# Fitting a minibinder to the loops of a P-II protein

The surface this binder covers is mostly loop, with a short stretch of strand, and it mixes charged and hydrophobic side chains. It belongs to a P-II family nitrogen regulator from Candidatus Hecatella orcuttiae.

Target sequence: MKKIEAYIKSDKLKEAIHELKKIGVPGFTYYAVTGHGREEEVKGFVPRGISAIPIKEDILPRTKIEIMCNDKDVDKIFEAIWKACCTKKPGDGMVFVSPITAAYKLKAKEKLSKLE

Starting binder, 67 residues: GTEEVKEKYFKLYKEYYKKKGLTMDYDSKLPMTYKGRDAIAYIFLVWDENDPDDYYYLPVLIILDDQ

Predicted structure:
Amino acid sequence: MKKIEAYIKSDKLKEAIHELKKIGVPGFTYYAVTGHGREEEVKGFVPRGISAIPIKEDILPRTKIEIMCNDKDVDKIFEAIWKACCTKKPGDGMVFVSPITAAYKLKAKEKLSKLE
Amino acid sequence: GTEEVKEKYFKLYKEYYKKKGLTMDYDSKLPMTYKGRDAIAYIFLVWDENDPDDYYYLPVLIILDDQ
């Protein structure tokens, strides 16, 4: 069993959900996160006389998607996320995969050997 | 509106970075409050096509009730 953690641009979430549903992922959770990235220092090129301010803040609007899956499903889940989120630009996001050592159903105090 | 101001900044920054041999593009936007005023942060992305793992963000805050 594996845990998949995807960090994507928040405006890609609807397409990512669509692709994940198409491949039959039974369940996943997601929530808004704030990203920090390296920031370009503002130069003296800023246009004058308008209400636009270059800022230096941790404000990248990102979304984390969490998916628990069987080992055999990792590649197809990555492909679904990649299809939704890849623009071939920096900042498209990242996907991390880690092992799950144990999983339990709360309904029946049941330890799982695989996910449905 | 704010999209017209954002497009003005986008064109200026795109040309500025192009002269430096860099690529600039739009990343995202975020509605927010700044010093008690409604605003939108437009976030731009800057990188070198020859070294795309070395990239930077340029957040630009646009105040919605310009005085």
């Amino acid at each position: 069993m594996k845990k998949i953690e995807a960090y994507i641009k928040s405006d890609k979430l609807k397409e990512a959900i669509h692709e994940l549903k198409k491949i039959g992922v039974p369940g996943f959770t997601y929530y808004a996160v704030t990203g920090h990235g390296r920031e370009e220092e503002v130069k003296g090129f800023v246009p004058r006389g308008i209400s636009a301010i270059p800022i230096k803040e941790d404000i990248l609007p990102r979304t984390k998607i969490e998916i628990m899956c069987n080992d055999k499903d990792v590649d197809k889940i990555f492909e679904a996320i990649w299809k939704a989120c890849c623009t071939k630009k920096p900042g498209d996001g990242m996907v991390f995969v880690s092992p799950i050592t144990a999983a339990y159903k709360l309904k029946a105090k049941e330890k799982l050997s695989k996910l449905e | 509106g704010t999209e017209e101001v954002k497009e003005k900044y986008f064109k200026l920054y795109k040309e500025y970075y192009k002269k430096k041999g860099l690529t600039m593009d739009y990343d995202s936007k975020l509605p927010m409050t700044y010093k008690g005023r409604d605003a939108i942060a437009y976030i731009f992305l800057v990188w070198d096509e020859n070294d795309p793992d070395d990239y930077y963000y340029l957040p630009v805050l646009i105040i919605l009730d310009d005085q």

Nothing here is measured: every structure and outcome is a computed prediction. Each step makes swaps in the parent sequence, the best binder so far, which is replaced only when a variant scores above it. Target residues are marked as such; all others are the binder's.

## The binder's strands

Problem 1. The starting binder has no reliable pose, so its contacts are unknown. What does Y55K/Y57W, in strand 3, do?

Solution. It scores below the parent sequence. The pose remains uncertain, leaving no contacts to explain why.

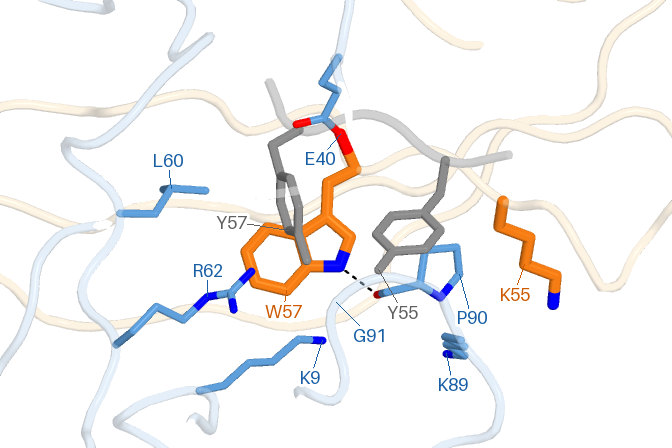
Y55K/Y57W near target Glu40, Arg62 and Pro90, with old side chains gray, new ones orange and target residues blue. Dashes in these pictures mark polar contacts in a single prediction; the text goes by what most predictions agree on, which may be fewer bonds.

Problem 2. In strand 1, D27E/K29P lengthens an acid and introduces a proline. How does it compare?

Solution. The two designs score about level, and neither settles convincingly on the target.

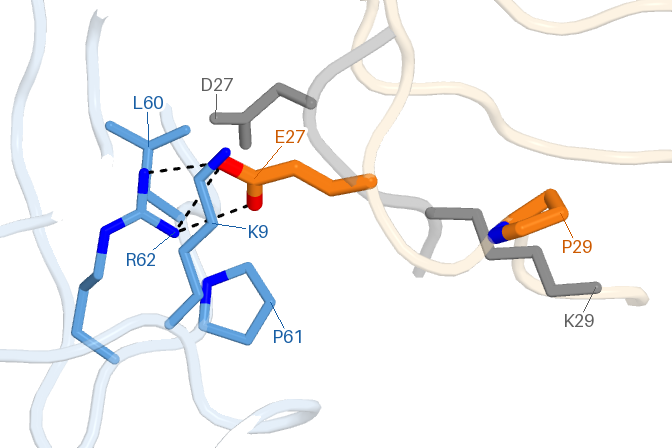
D27E/K29P with target Lys9, Pro61 and Arg62.

Problem 3. What happens when P59S replaces a proline in strand 3?

Solution. The variant scores above the start and becomes the parent sequence. A credible pose appears, with Ser59 resting against target Ile55 and hydrogen bonding to it, backbone to backbone. Proline lacks an amide hydrogen and restricts the chain, so its removal probably lets the strand pair with the target loop.

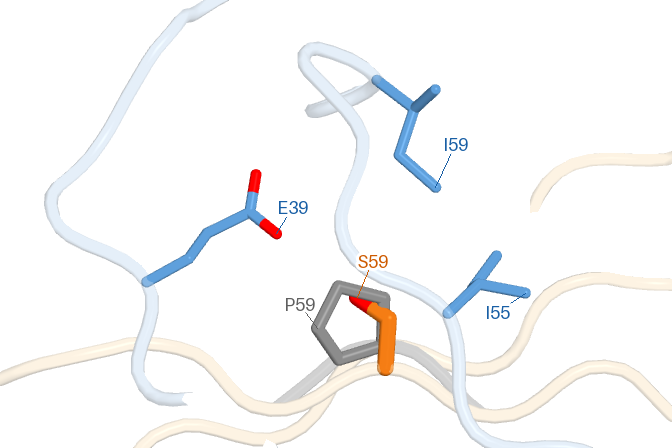
P59S with target Glu39, Ile55 and Ile59.

Problem 4. Tyr56, in strand 3, lies against target Arg38 and Glu40. Does the larger ring of Y56W matter?

Solution. Hardly: it scores level with the parent sequence. Trp56 keeps both neighbours and adds a hydrogen bond to target Glu40, with no evident benefit.

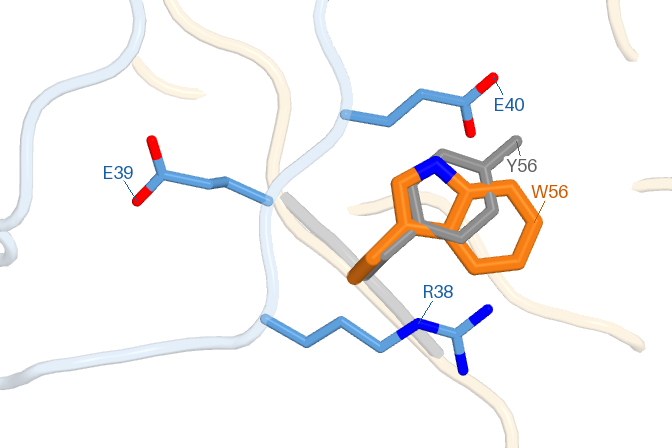
Y56W with target Arg38, Glu39 and Glu40.

## The helix and the sheet

Problem 5. Tyr13, in helix 1, touches target Phe45 and hydrogen bonds to its backbone. Tyr34, in strand 1, meets target Ile53, and Tyr56 meets target Arg38 and Glu40. What follows from Y13E/Y34I/Y56H?

Solution. This step scores below the parent sequence. Glu13 only grazes the target, Ile34 makes no lasting contact, and His56 keeps just target Glu40. Some contacts form elsewhere, but Asp54 loses its salt bridge to target Arg38. Lost aromatic packing is a plausible cause, though no swap is isolated.

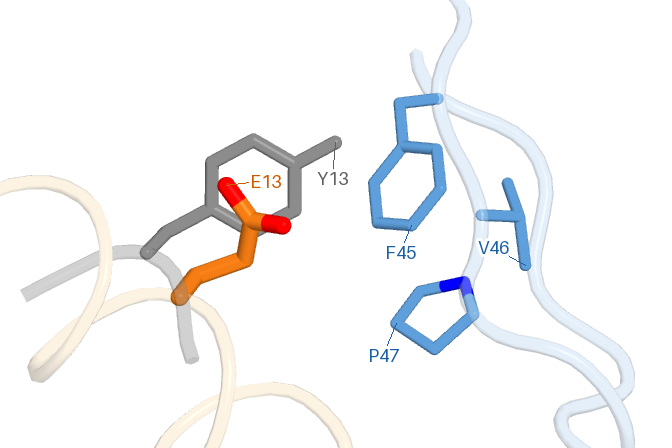
Y13E with target Phe45, Val46 and Pro47.

Problem 6. Tyr9, in the helix, rests on target Ile50, and Lys29 brushes target Pro61. Tyr57 touches target Gly37 and Leu60, pairs its backbone with target Arg38 and Glu40, and hydrogen bonds to target Arg62. How does Y9W/K29V/Y57L fare?

Solution. It scores below the parent sequence and can no longer be placed reliably. Losing the well-connected Tyr57 ring may be responsible, but so may either other swap.

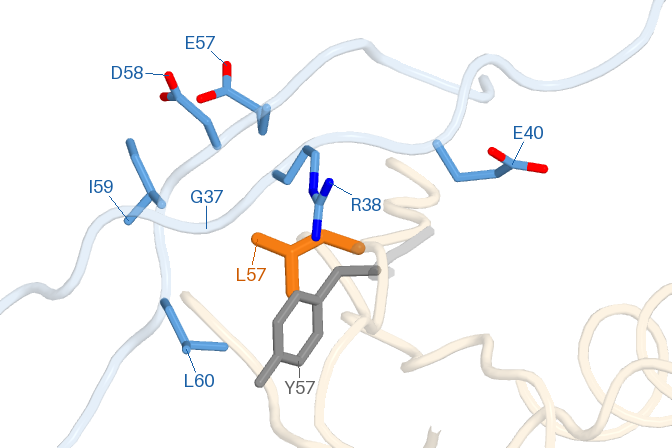
Y57L with target Gly37, Arg38, Glu40 and Leu60.

Problem 7. Lys8, in the helix, touches target Ile50; Trp47, in strand 2, covers target Lys89 and Pro90; Ser59 pairs with target Ile55. Where does K8M/W47T/S59M land?

Solution. Far below the parent sequence, without a dependable pose. Methionine can make the same backbone bonds as serine, so its bulk, the missing tryptophan or the change at position 8 are likelier causes.

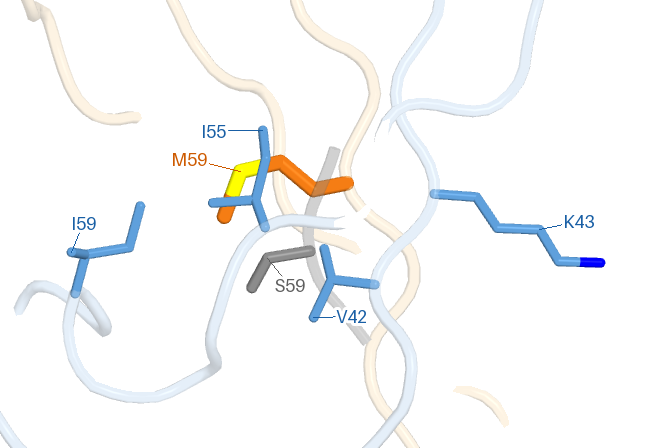
S59M with target Val42, Ile55 and Ile59.

## The sheet and its connecting loop

Problem 8. Ala41, in strand 2, just reaches target Ile55 and Ile59, while loop residue Pro52 skims target Pro90. What comes of enlarging both with A41V/P52R?

Solution. The score is about unchanged, and the parent sequence stays. Val41 packs against target Ile55, and Arg52 meets target Pro90 and bonds to the backbone of target Lys88. Closer contact alone need not improve a design.

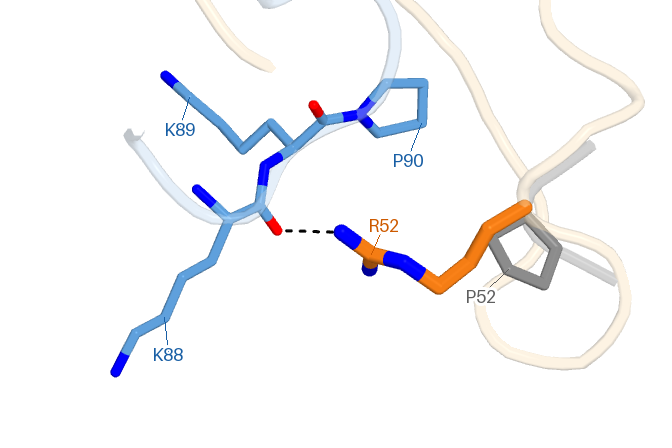
P52R with target Lys88, Lys89 and Pro90.

Problem 9. Tyr26, in strand 1, lightly touches target Lys9. What does a positive charge, Y26R, do here?

Solution. Variant and parent sequence score about alike. Arg26 only brushes target Lys9 and Lys89, perhaps too loosely for repulsion to count.

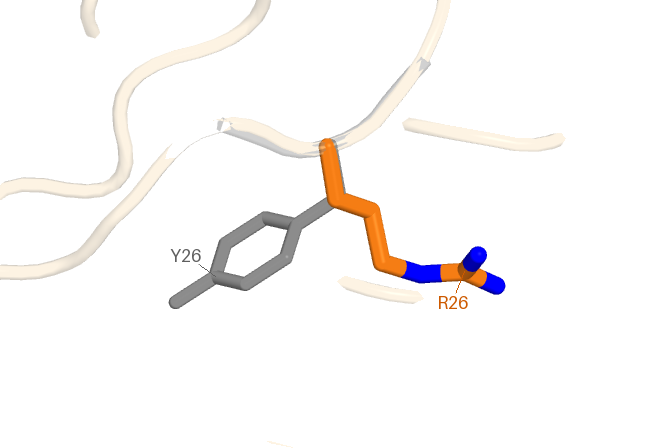
Y26R, with no target residue near enough to draw.

Problem 10. Tyr26 grazes target Lys9, and nearby Ser28 touches target Pro61. Leu61, in strand 3, pairs its backbone with target Ile53 and leans on target Ile55. What is the effect of Y26F/S28Y/L61M?

Solution. The design scores far below the parent sequence, and its pose becomes uncertain. Since position 26 tolerates arginine, crowding by Tyr28 or the change at 61 seems the likelier reason.

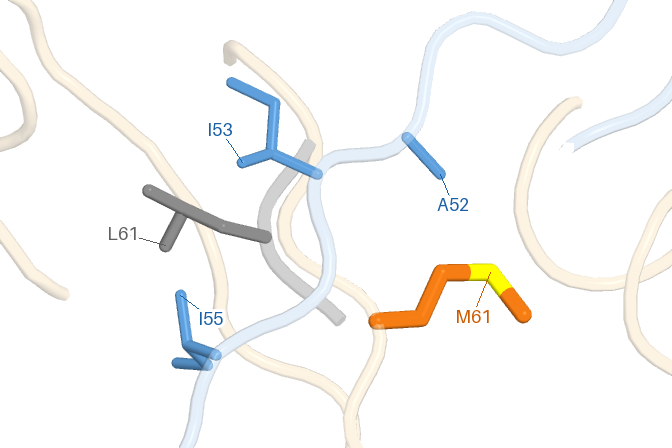
L61M laid onto the parent sequence's pose, with target Ala52, Ile53 and Ile55.

## Around the target's long loop

Problem 11. Tyr13 bonds to the backbone of target Phe45, Leu30 in strand 1 touches target Ile59, and Leu61 meets target Ile53 and Ile55. How does Y13F/L30H/L61A compare?

Solution. It scores above the parent sequence, and all three swaps carry forward. His30 hydrogen bonds to target Glu57 and packs against target Ile59 and Pro61. Ala61 preserves leucine's contacts, while Phe13 only skims target Val42 and Phe45. Met32 and Tyr34 now reach target Ile55. The new polar bond and the room left by alanine may both help.

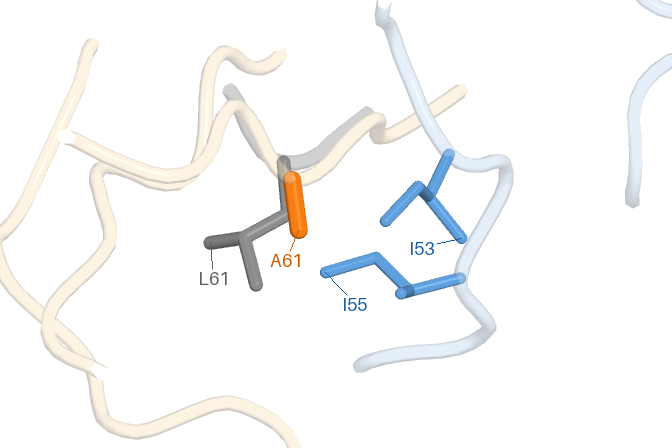
L61A with target Ile53 and Ile55.

Problem 12. In the helix, Tyr9 now touches target Ile50 and Ala52, and Tyr16 grazes target Lys43. What does Y9F/Y16R bring?

Solution. A score above the parent sequence, which this variant replaces. Phe9 sits among target Val42, Val46 and Ala52, a nonpolar patch that plausibly suits a ring without a hydroxyl. Arg16 hydrogen bonds to the backbone of target Phe45, and Tyr17 to that of target Lys43. Either swap could supply the gain.

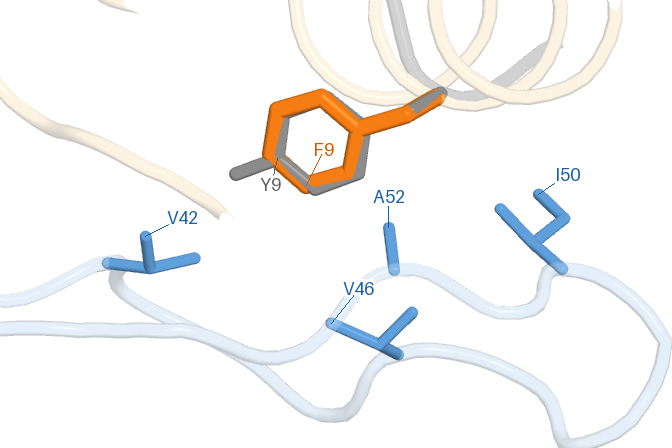
Y9F with target Val42, Val46, Ile50 and Ala52.

Problem 13. Phe9 occupies that patch, its helix neighbour Leu12 touches target Pro47 and Ile50, and loop residue Asp54 forms a salt bridge with target Arg38. What about F9Y/L12N/D54P?

Solution. The result is far below the parent sequence, with no trustworthy pose. Earlier designs dock with Tyr9, which suggests that polar Asn12 or the loss of the acid to proline contributes.

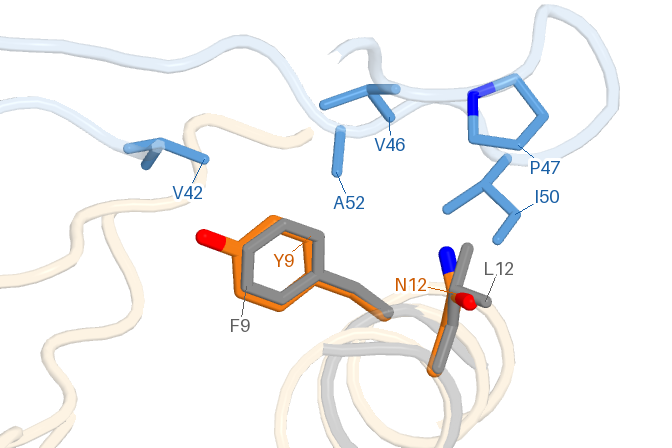
F9Y/L12N laid onto the parent sequence's pose, with target Val42, Val46, Pro47 and Ile50.

Problem 14. Phe13 by now packs against target Val42 and Val46. Asp25, in strand 1, forms a salt bridge with target Lys89, and Tyr57 still bonds to target Arg62. Where does F13L/D25S/Y57I stand?

Solution. It scores far below the parent sequence. Leu13 scarcely reaches target Val42, and Ser25 loses steady contact. Ile57 retains the backbone pairing and packing but not the bond to target Arg62. Any of these losses could matter.

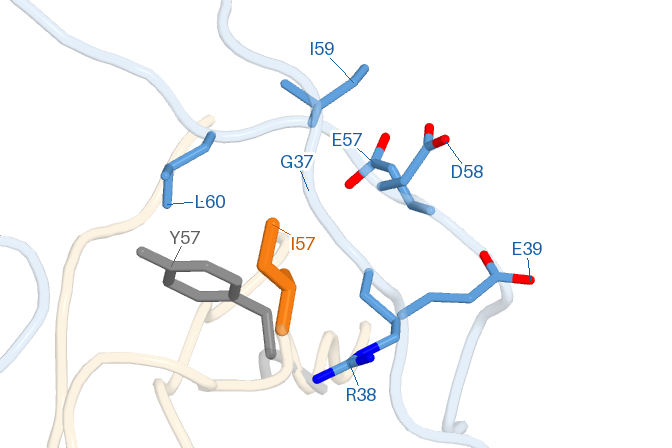
Y57I with target Gly37, Arg38 and Leu60.

Problem 15. What does F13L do alone, replacing the ring that rests on target Val42 and Val46?

Solution. This single swap is enough to score far below the parent sequence. Leu13 keeps only target Val42, while Phe9 loses that residue and Leu12 loses target Ile50. The ring probably supports the fit of the surrounding helix in a way leucine cannot.

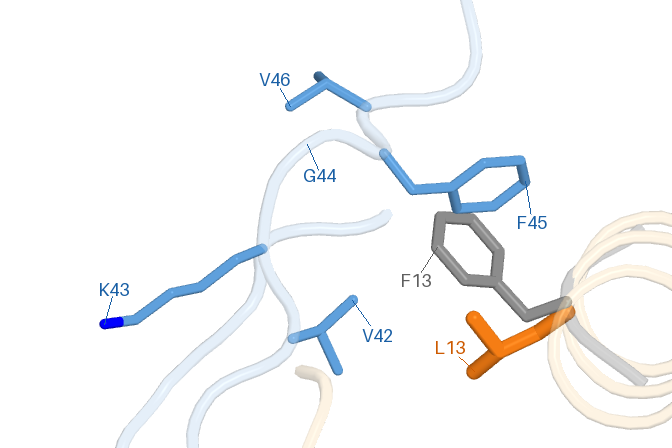
F13L with target Val42, Phe45 and Val46.

Problem 16. Val5, early in the helix, touches target Ile50, Ser51 and Ala52, and Tyr56 lies against target Arg38 and Glu40. How does V5E/Y56W fare?

Solution. Below the parent sequence, despite new hydrogen bonds from Glu5 to target Ser51 and from Trp56 to target Glu40. Position 5 no longer covers target Ile50 and Ala52. Because Y56W is neutral in step 4, on an earlier parent sequence, the charge beside this hydrophobic surface is the likelier cause.

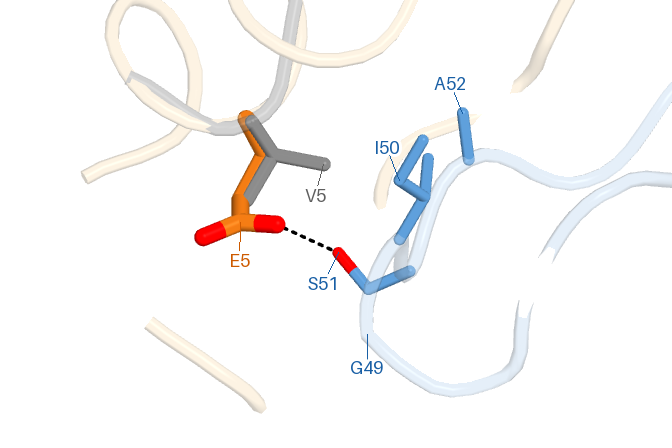
V5E with target Ile50, Ser51 and Ala52.

## The whole interface

The best design comes from step 12, carries Y9F/Y13F/Y16R/L30H/P59S/L61A, and scores far above the start.

Final sequence: GTEEVKEKFFKLFKERYKKKGLTMDYDSKHPMTYKGRDAIAYIFLVWDENDPDDYYYLSVAIILDDQ

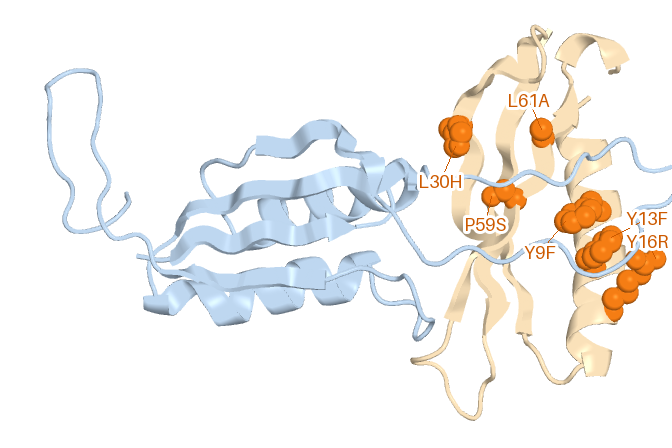
The final complex, with the target pale blue, the binder pale orange and side chains that differ from the start as orange spheres.

The predictions favor a binder whose strand 3 pairs with the target's backbone: Tyr57 with target Arg38 and Glu40, Ser59 with target Ile55, and Ala61 with target Ile53. Small side chains serve at 59 and 61, and proline at 59 is disfavored.

They also favor a nonpolar helix face of Val5, Phe9, Leu12 and Phe13 against target Val42, Val46, Pro47, Ile50 and Ala52, with the clearest evidence for an aromatic ring at 13. Around it, Arg16 and Tyr17 bond to the target's backbone, His30 bonds to target Glu57, and Trp47 covers target Lys89 and Pro90. The acids Asp25, Asp27 and Asp54 meet target Lys89, Arg62 and Arg38, respectively.

Designs that put polar side chains on the helix face or strip away well-packed aromatic rings score lower, though mostly in combined swaps. Extra hydrogen bonds at positions 52 and 56 bring no predicted gain.